Designing a minibinder against the UPF0122 protein H9671_03455

The target is the UPF0122 protein H9671_03455 from Bacillota.

Target sequence: MSEGKDLQFSMLLDFYGAVLTEKQRDVMELYYNEDLSLGEIAEHENITRQGVRDSIKRGEAQLTEMEEKLQMLQSFQELGELLPKISALSAQIFDENDRHKYSKTIERAAEEIRLLADRYMEKYFN

Starting binder: RRPAESALEFLLALLEVAEREAREYPDDEDAREIVRRLRRKAREAADDGDLSPAEVIIEVNRLLRR

The predicted pose of the binder on its target:
């Protein structure tokens, strides 16, 4: 049960959890963020295992619909793929400038671009 | 498709889904409360207007949870 959990929903909760009722949000956070089993959640929330399963299924449908409409998780993941490429290209510019007609202006710009990309990755993707 | 560009756009999308949920589960008082909260926040965002998409996510999740 916990081994088959789709980690996507942990991230979707971060983006769209406000669309869920408090009960749904509590159940889904226990399931996805705390990695509790359906039985453990049922005992914790004082409801049946089927009630837990129904609550998760209902919340998953809402979070999925939000992502279909807004694509915020997908856009975030695309940015995470883009930033390392920007960092690598900036490093290439730095190296090419250093090996040829050196420009301090180009050096500063390349270092600045790489630093911004790396800091953004560290802040939001690690 | 494009990510939400404003607090209002984000809140209206949340509201659309929350309203559908409240219609599907008419006996769920909590679902109706979510609709009321999102309507209130959407009105506030319409009046304020300057949040970035990242700020919208953080603020809405923080404020609507409490």
């Amino acid at each position: 049960m916990s081994e088959g959990k789709d980690l996507q929903f942990s991230m979707l909760l971060d983006f769209y959890g406000a669309v869920l009722t408090e009960k749904q949000r509590d159940v889904m956070e226990l399931y996805y963020n705390e990695d509790l089993s359906l039985g453990e959640i049922a005992e914790h929330e004082n409801i049946t295992r089927q009630g837990v399963r129904d609550s998760i299924k209902r919340g998953e449908a809402q979070l999925t619909e939000m992502e279909e409409k807004l694509q915020m998780l997908q856009s975030f993941q695309e940015l995470g793929e883009l930033l390392p490429k920007i960092s690598a290209l900036s490093a290439q510019i730095f190296d090419e400038n250093d090996r040829h007609k050196y420009s301090k202006t180009i050096e500063r710009a390349a270092e600045e671009i790489r630093l911004l990309a790396d800091r953004y990755m560290e802040k939001y993707f690690n | 498709r494009r990510p939400a560009e404003s607090a209002l756009e984000f809140l209206l999308a949340l509201l659309e889904v929350a309203e559908r949920e409240a219609r599907e589960y008419p006996d769920d008082e909590d679902a109706r409360e979510i609709v009321r909260r999102l309507r209130r926040k959407a009105r506030e965002a319409a009046d304020d207007g300057d949040l970035s998409p990242a700020e919208v996510i953080i603020e809405v999740n923080r404020l609507l949870r409490r």

All structures and changes in binding described here are computed, not measured.

For V17R, predicted binding to the target is far lower. In the starting design, our current lead, V17 of binder helix 1 nestles among target V19, Q62, E65, M66 and K69. The mutant has no reliable placement on the target, probably because a long, charged arginine cannot fit a snug, partly hydrophobic site.

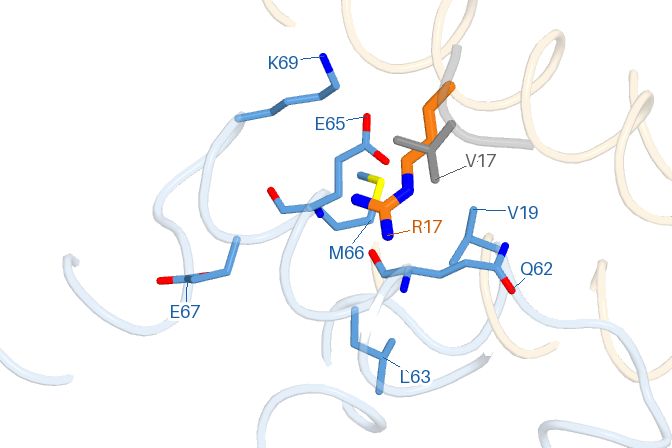
V17R near target V19, Q62, E65, M66 and K69, with the old side chain gray, the new one orange and target residues blue. These views use one predicted model apiece and draw its polar contacts as dashes; the description keeps to bonds found in a majority of the models.

The binder with L14F+A31S is predicted to be weaker than the current lead. On helix 1, L14 touches target V19 and M66, and phenylalanine extends that reach to Y16, A18 and L70. However, binder F10 loses target Y16, and binder I57 loses target F15 and M72, so the larger ring may displace its neighbours. Position 31, on helix 2, only grazes target T21 and R58 with either side chain.

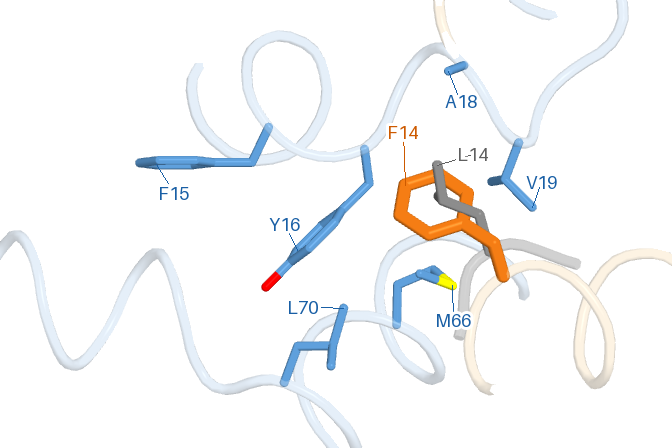
L14F among target Y16, A18, V19, M66 and L70.

In the A13L+L14H mutant, predicted recognition of the target is poorer. Binder A13 lies against target L70, next to the hydrophobic site that binder L14 fills. The mutant's binding mode is uncertain. Crowding by leucine or the polarity of histidine could be responsible.

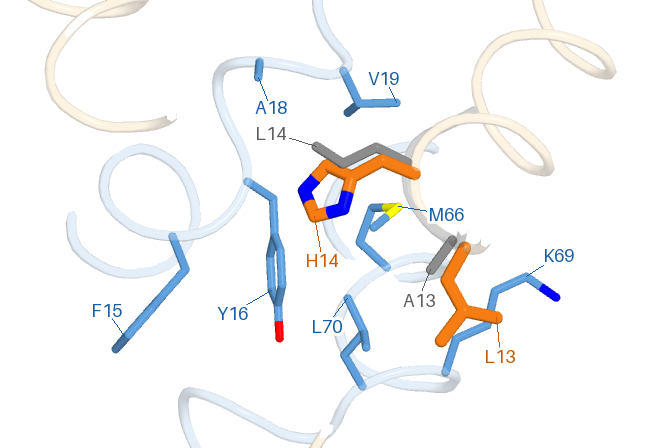
A13L+L14H beside target V19, M66, K69 and L70.

The predicted affinity conferred by E16K trails that of the current lead by a wide margin. E16, on binder helix 1, forms a salt bridge with target K69. Lysine would turn that attraction into repulsion, a likely reason why no dependable complex emerges.

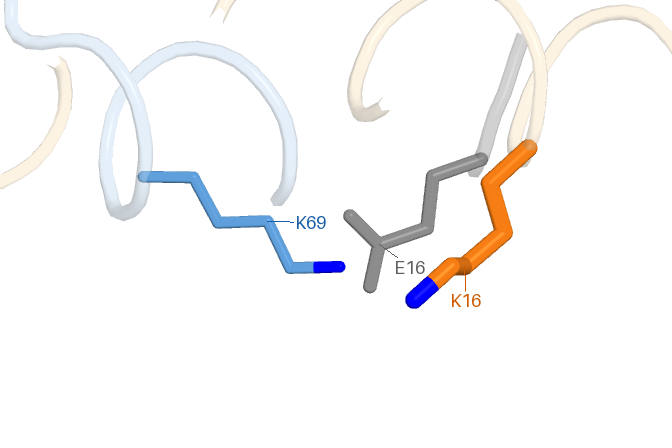
E16K beside target K69.

I57K is probably indistinguishable from the current lead in predicted binding. I57, on binder helix 3, rests against target F15 and M72, whereas lysine makes no lasting contact. This packing appears dispensable, but the edit offers no gain and is not kept.

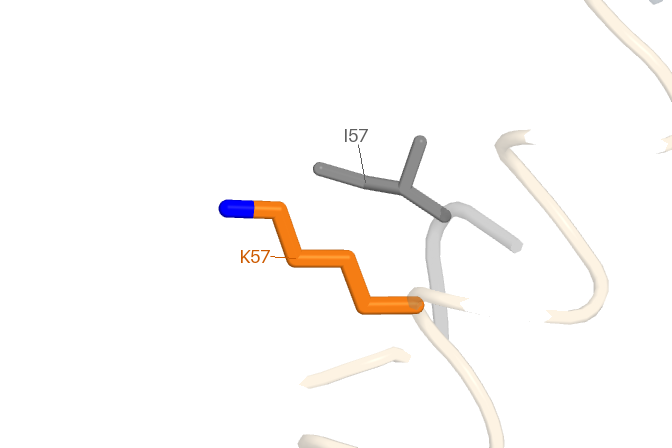
I57K, with no target residue close enough to be drawn.

With F10H+R65K, the predicted outcome is a large loss of affinity. F10, on binder helix 1, sits against target Y16, L70 and M72, while binder R65, in the tail, only brushes target R25. The mutant finds no convincing pose. Putting a smaller, polar ring on a hydrophobic patch is the likelier cause, though the edits are not tested separately.

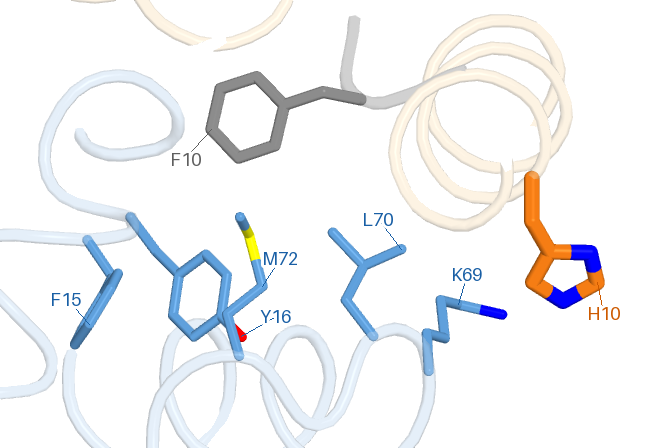
F10H near target Y16, L70 and M72.

For E16W+E21Q, predicted binding is much lower. Binder E16 pairs with target K69, and binder E21, further along helix 1, pairs with target R58 and touches Q62. Both replacements are neutral, and tryptophan adds bulk. The lost charges could explain why the mutant cannot be placed with confidence.

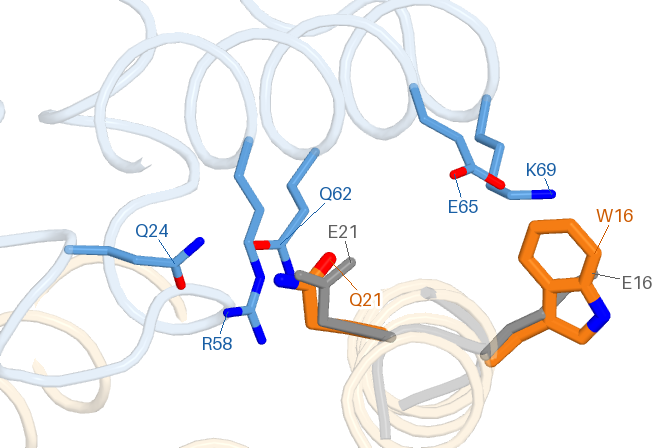
E16W+E21Q near target R58, Q62 and K69.

The binder with N61I is predicted to be far weaker than the current lead. N61, on binder helix 3, hydrogen bonds to the backbone of target D14. An isoleucine side chain cannot do this, and the modelled complex becomes unreliable, suggesting that this polar contact helps position the helix.

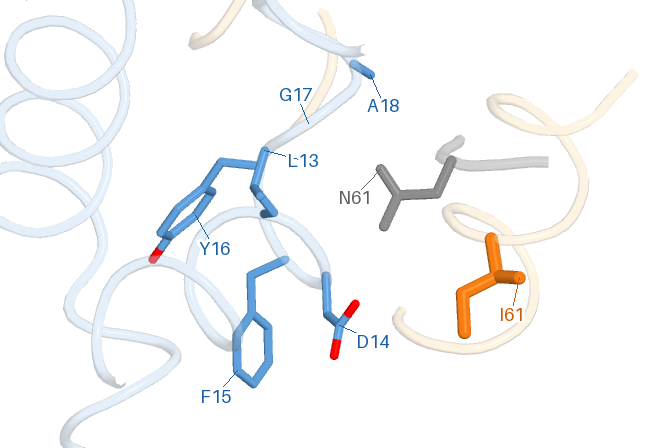
N61I beside target D14, F15, G17 and A18.

In the A31E mutant, predicted recognition is much poorer. Binder A31 makes only glancing contact with target T21 and R58. Glutamate might seem a good partner for that arginine, yet no clear pose results. The contacts do not explain this, although there may be too little room, or too much negative charge near binder E21 and D28.

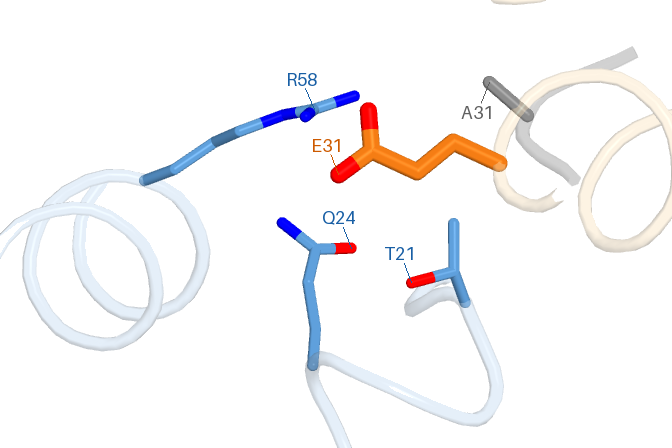
A31E near target T21, Q24 and R58.

The predicted affinity conferred by E16H+N61Q falls far below that of the current lead. Histidine gives up the negative charge facing target K69, and glutamine pushes the amide that bonds to target D14 one carbon further out. The mutant has no well-defined pose. Both binder positions have proved sensitive on their own, so either edit could account for this.

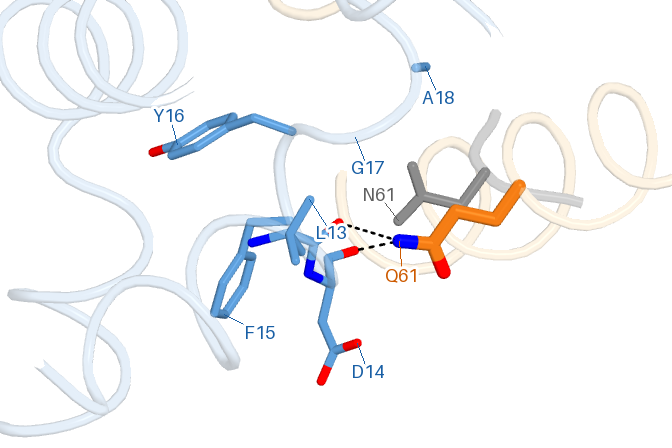
N61Q beside target D14, F15, G17 and A18.

R1N+L64A is predicted to bind more tightly than the current lead. At the binder's N terminus, R1 touches target Q71 and hydrogen bonds to the backbone of E68, while asparagine keeps only the Q71 contact. At the other end, binder L64 trades its packing on target A18 for a backbone hydrogen bond to target R25. Smaller side chains may let the ends settle more easily, but neither edit can be credited alone. Both are carried forward in the new lead.

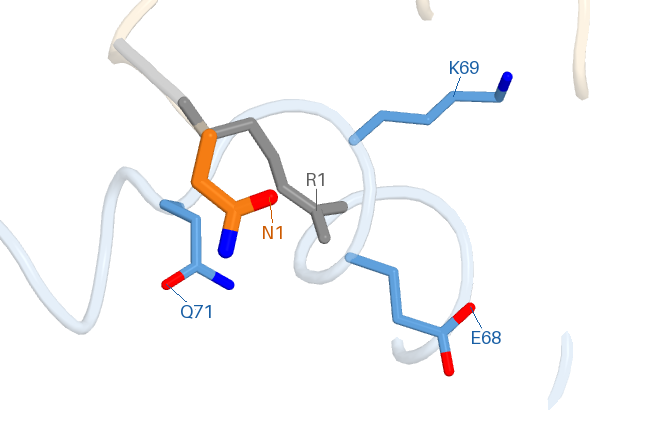
R1N near target E68, K69 and Q71.

With P3Q+D30Y, the predicted outcome is a steep drop in affinity. P3, in the binder's opening loop, lies at the fringe of target L70 and S75, and D30, on binder helix 2, rests on target T21. No trustworthy pose is found. Tyrosine may be too bulky there, or the loop may need the stiffness of proline.

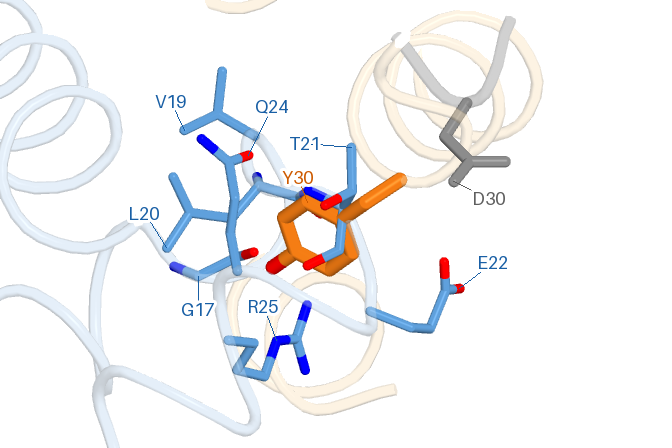
D30Y near target L20, T21, E22 and Q24.

For P3W+D28E, predicted binding is far lower. Binder D28, in the loop after helix 1, forms a salt bridge with target R58. Glutamate keeps the charge but changes its reach, while tryptophan replaces the proline near target L70. The binding mode is again unresolved. Both mutants lacking P3 fare badly, which hints at a structural role, but each carries a second edit.

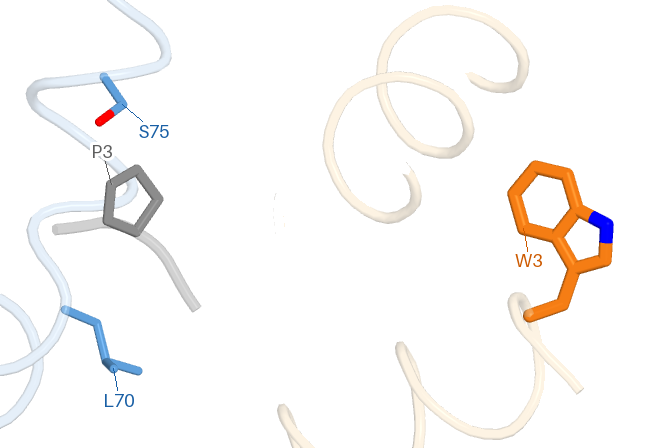
P3W near target L70 and S75.

The binder with F10Y is predicted to be stronger than the current lead. Tyrosine preserves the ring's packing on target Y16, L70 and M72 and adds a hydrogen bond to the backbone of target F15. Elsewhere, binder N1 gains contact with target K69, and binder N61 bonds to target R25. Unlike histidine, tyrosine offers a polar group while retaining the whole benzene ring, which plausibly explains the gain. This mutant becomes the current lead.

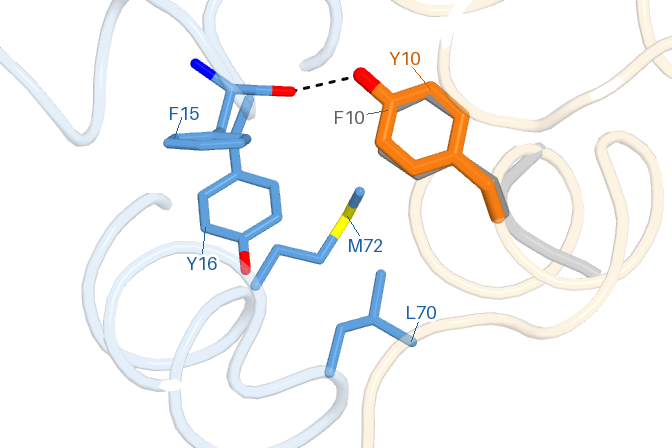
F10Y among target F15, Y16, L70 and M72.

In the E21T+Y25S mutant, predicted recognition is poorer. Threonine at binder position 21 hydrogen bonds to target Q62 but loses the salt bridge to R58. Binder Y25, in the following loop, lies against that same arginine, which serine hardly reaches. Binder N1, L14 and V17 also lose contact with target K69, V19 and Q62, respectively. A looser hold on R58 is the likely cost.

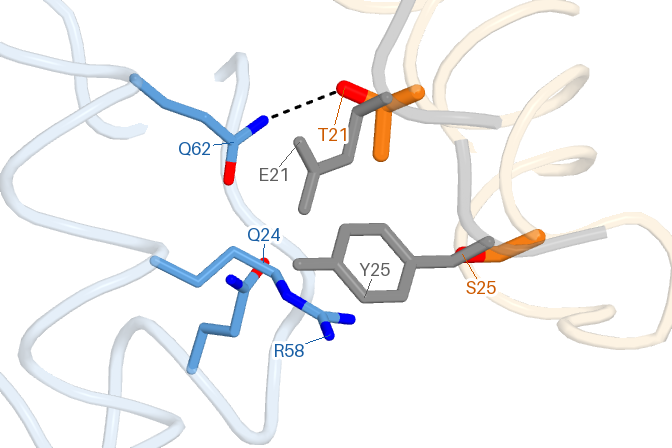
E21T+Y25S near target Q24, R58 and Q62.

The predicted affinity conferred by A4P+E21D exceeds that of the current lead. In the binder's opening loop, A4 only skims target L70, whereas proline packs against both L70 and M72. Aspartate at binder position 21 retains the R58 salt bridge and the Q62 contact. Binder E16 adds packing on target K69, binder N61 exchanges its bond to target R25 for one to the F15 backbone, and binder I57 leaves F15. Proline may help by filling the patch edge and stiffening the loop, though its share cannot be separated from aspartate's. Both edits pass into the new lead.

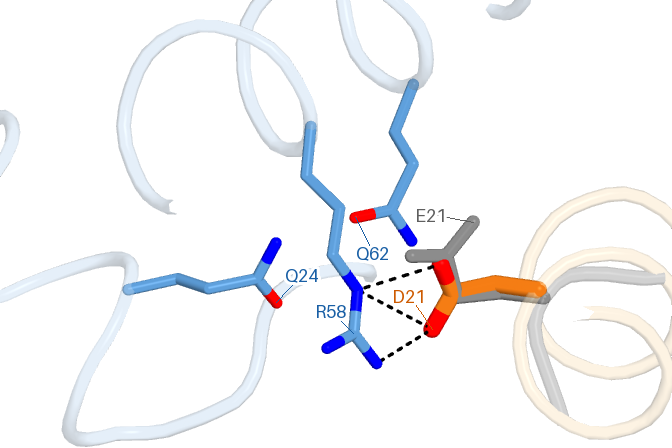
E21D near target Q24, R58 and Q62.

R20E+D30E is predicted to bind about as well as the current lead. R20, on binder helix 1, forms a salt bridge with target E65, and glutamate puts a like charge there instead. At binder position 30, glutamate keeps the contact with target T21 and also reaches K23. Either the effects cancel or neither matters much, and the edits are not kept.

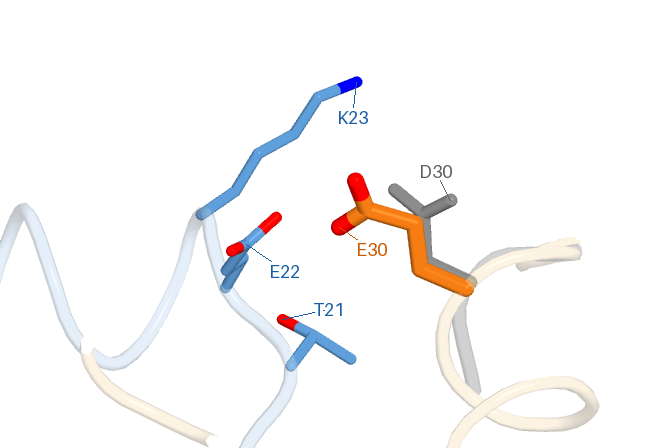
D30E beside target T21, E22 and K23.

The best design overall carries R1N+A4P+F10Y+E21D+L64A. It is predicted to bind far better than the starting design, with a confidently modelled interface.

Final binder: NRPPESALEYLLALLEVAERDAREYPDDEDAREIVRRLRRKAREAADDGDLSPAEVIIEVNRLARR

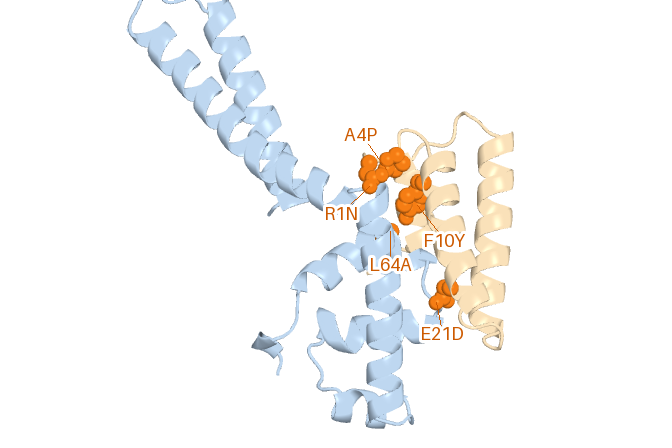
The final complex, with the target pale blue, the binder pale orange and the side chains that differ from the start as orange spheres.

The predictions favor a binder whose first helix fits closely onto the hydrophobic surface formed by target Y16, V19, M66, L70 and M72. Binder position 10 does best with tyrosine, which both packs and bonds to the target backbone. Positions 13, 14 and 17 suit modest nonpolar side chains, here alanine, leucine and valine. Prolines at 3 and 4 and smaller residues at 1 and 64 belong to the favored design, though none is tested alone.

Around this core, the predictions favor an acid at binder position 16 facing target K69, acids at 21 and 28 with tyrosine at 25 around target R58, and asparagine at 61 against the target backbone between D14 and A18. The packing of binder I57, and perhaps the salt bridge of binder R20, matter less. The clearest things to avoid in the binder are a positive charge at 16, a long charged side chain at 17, glutamate at 31 and a hydrophobic replacement for the amide at 61.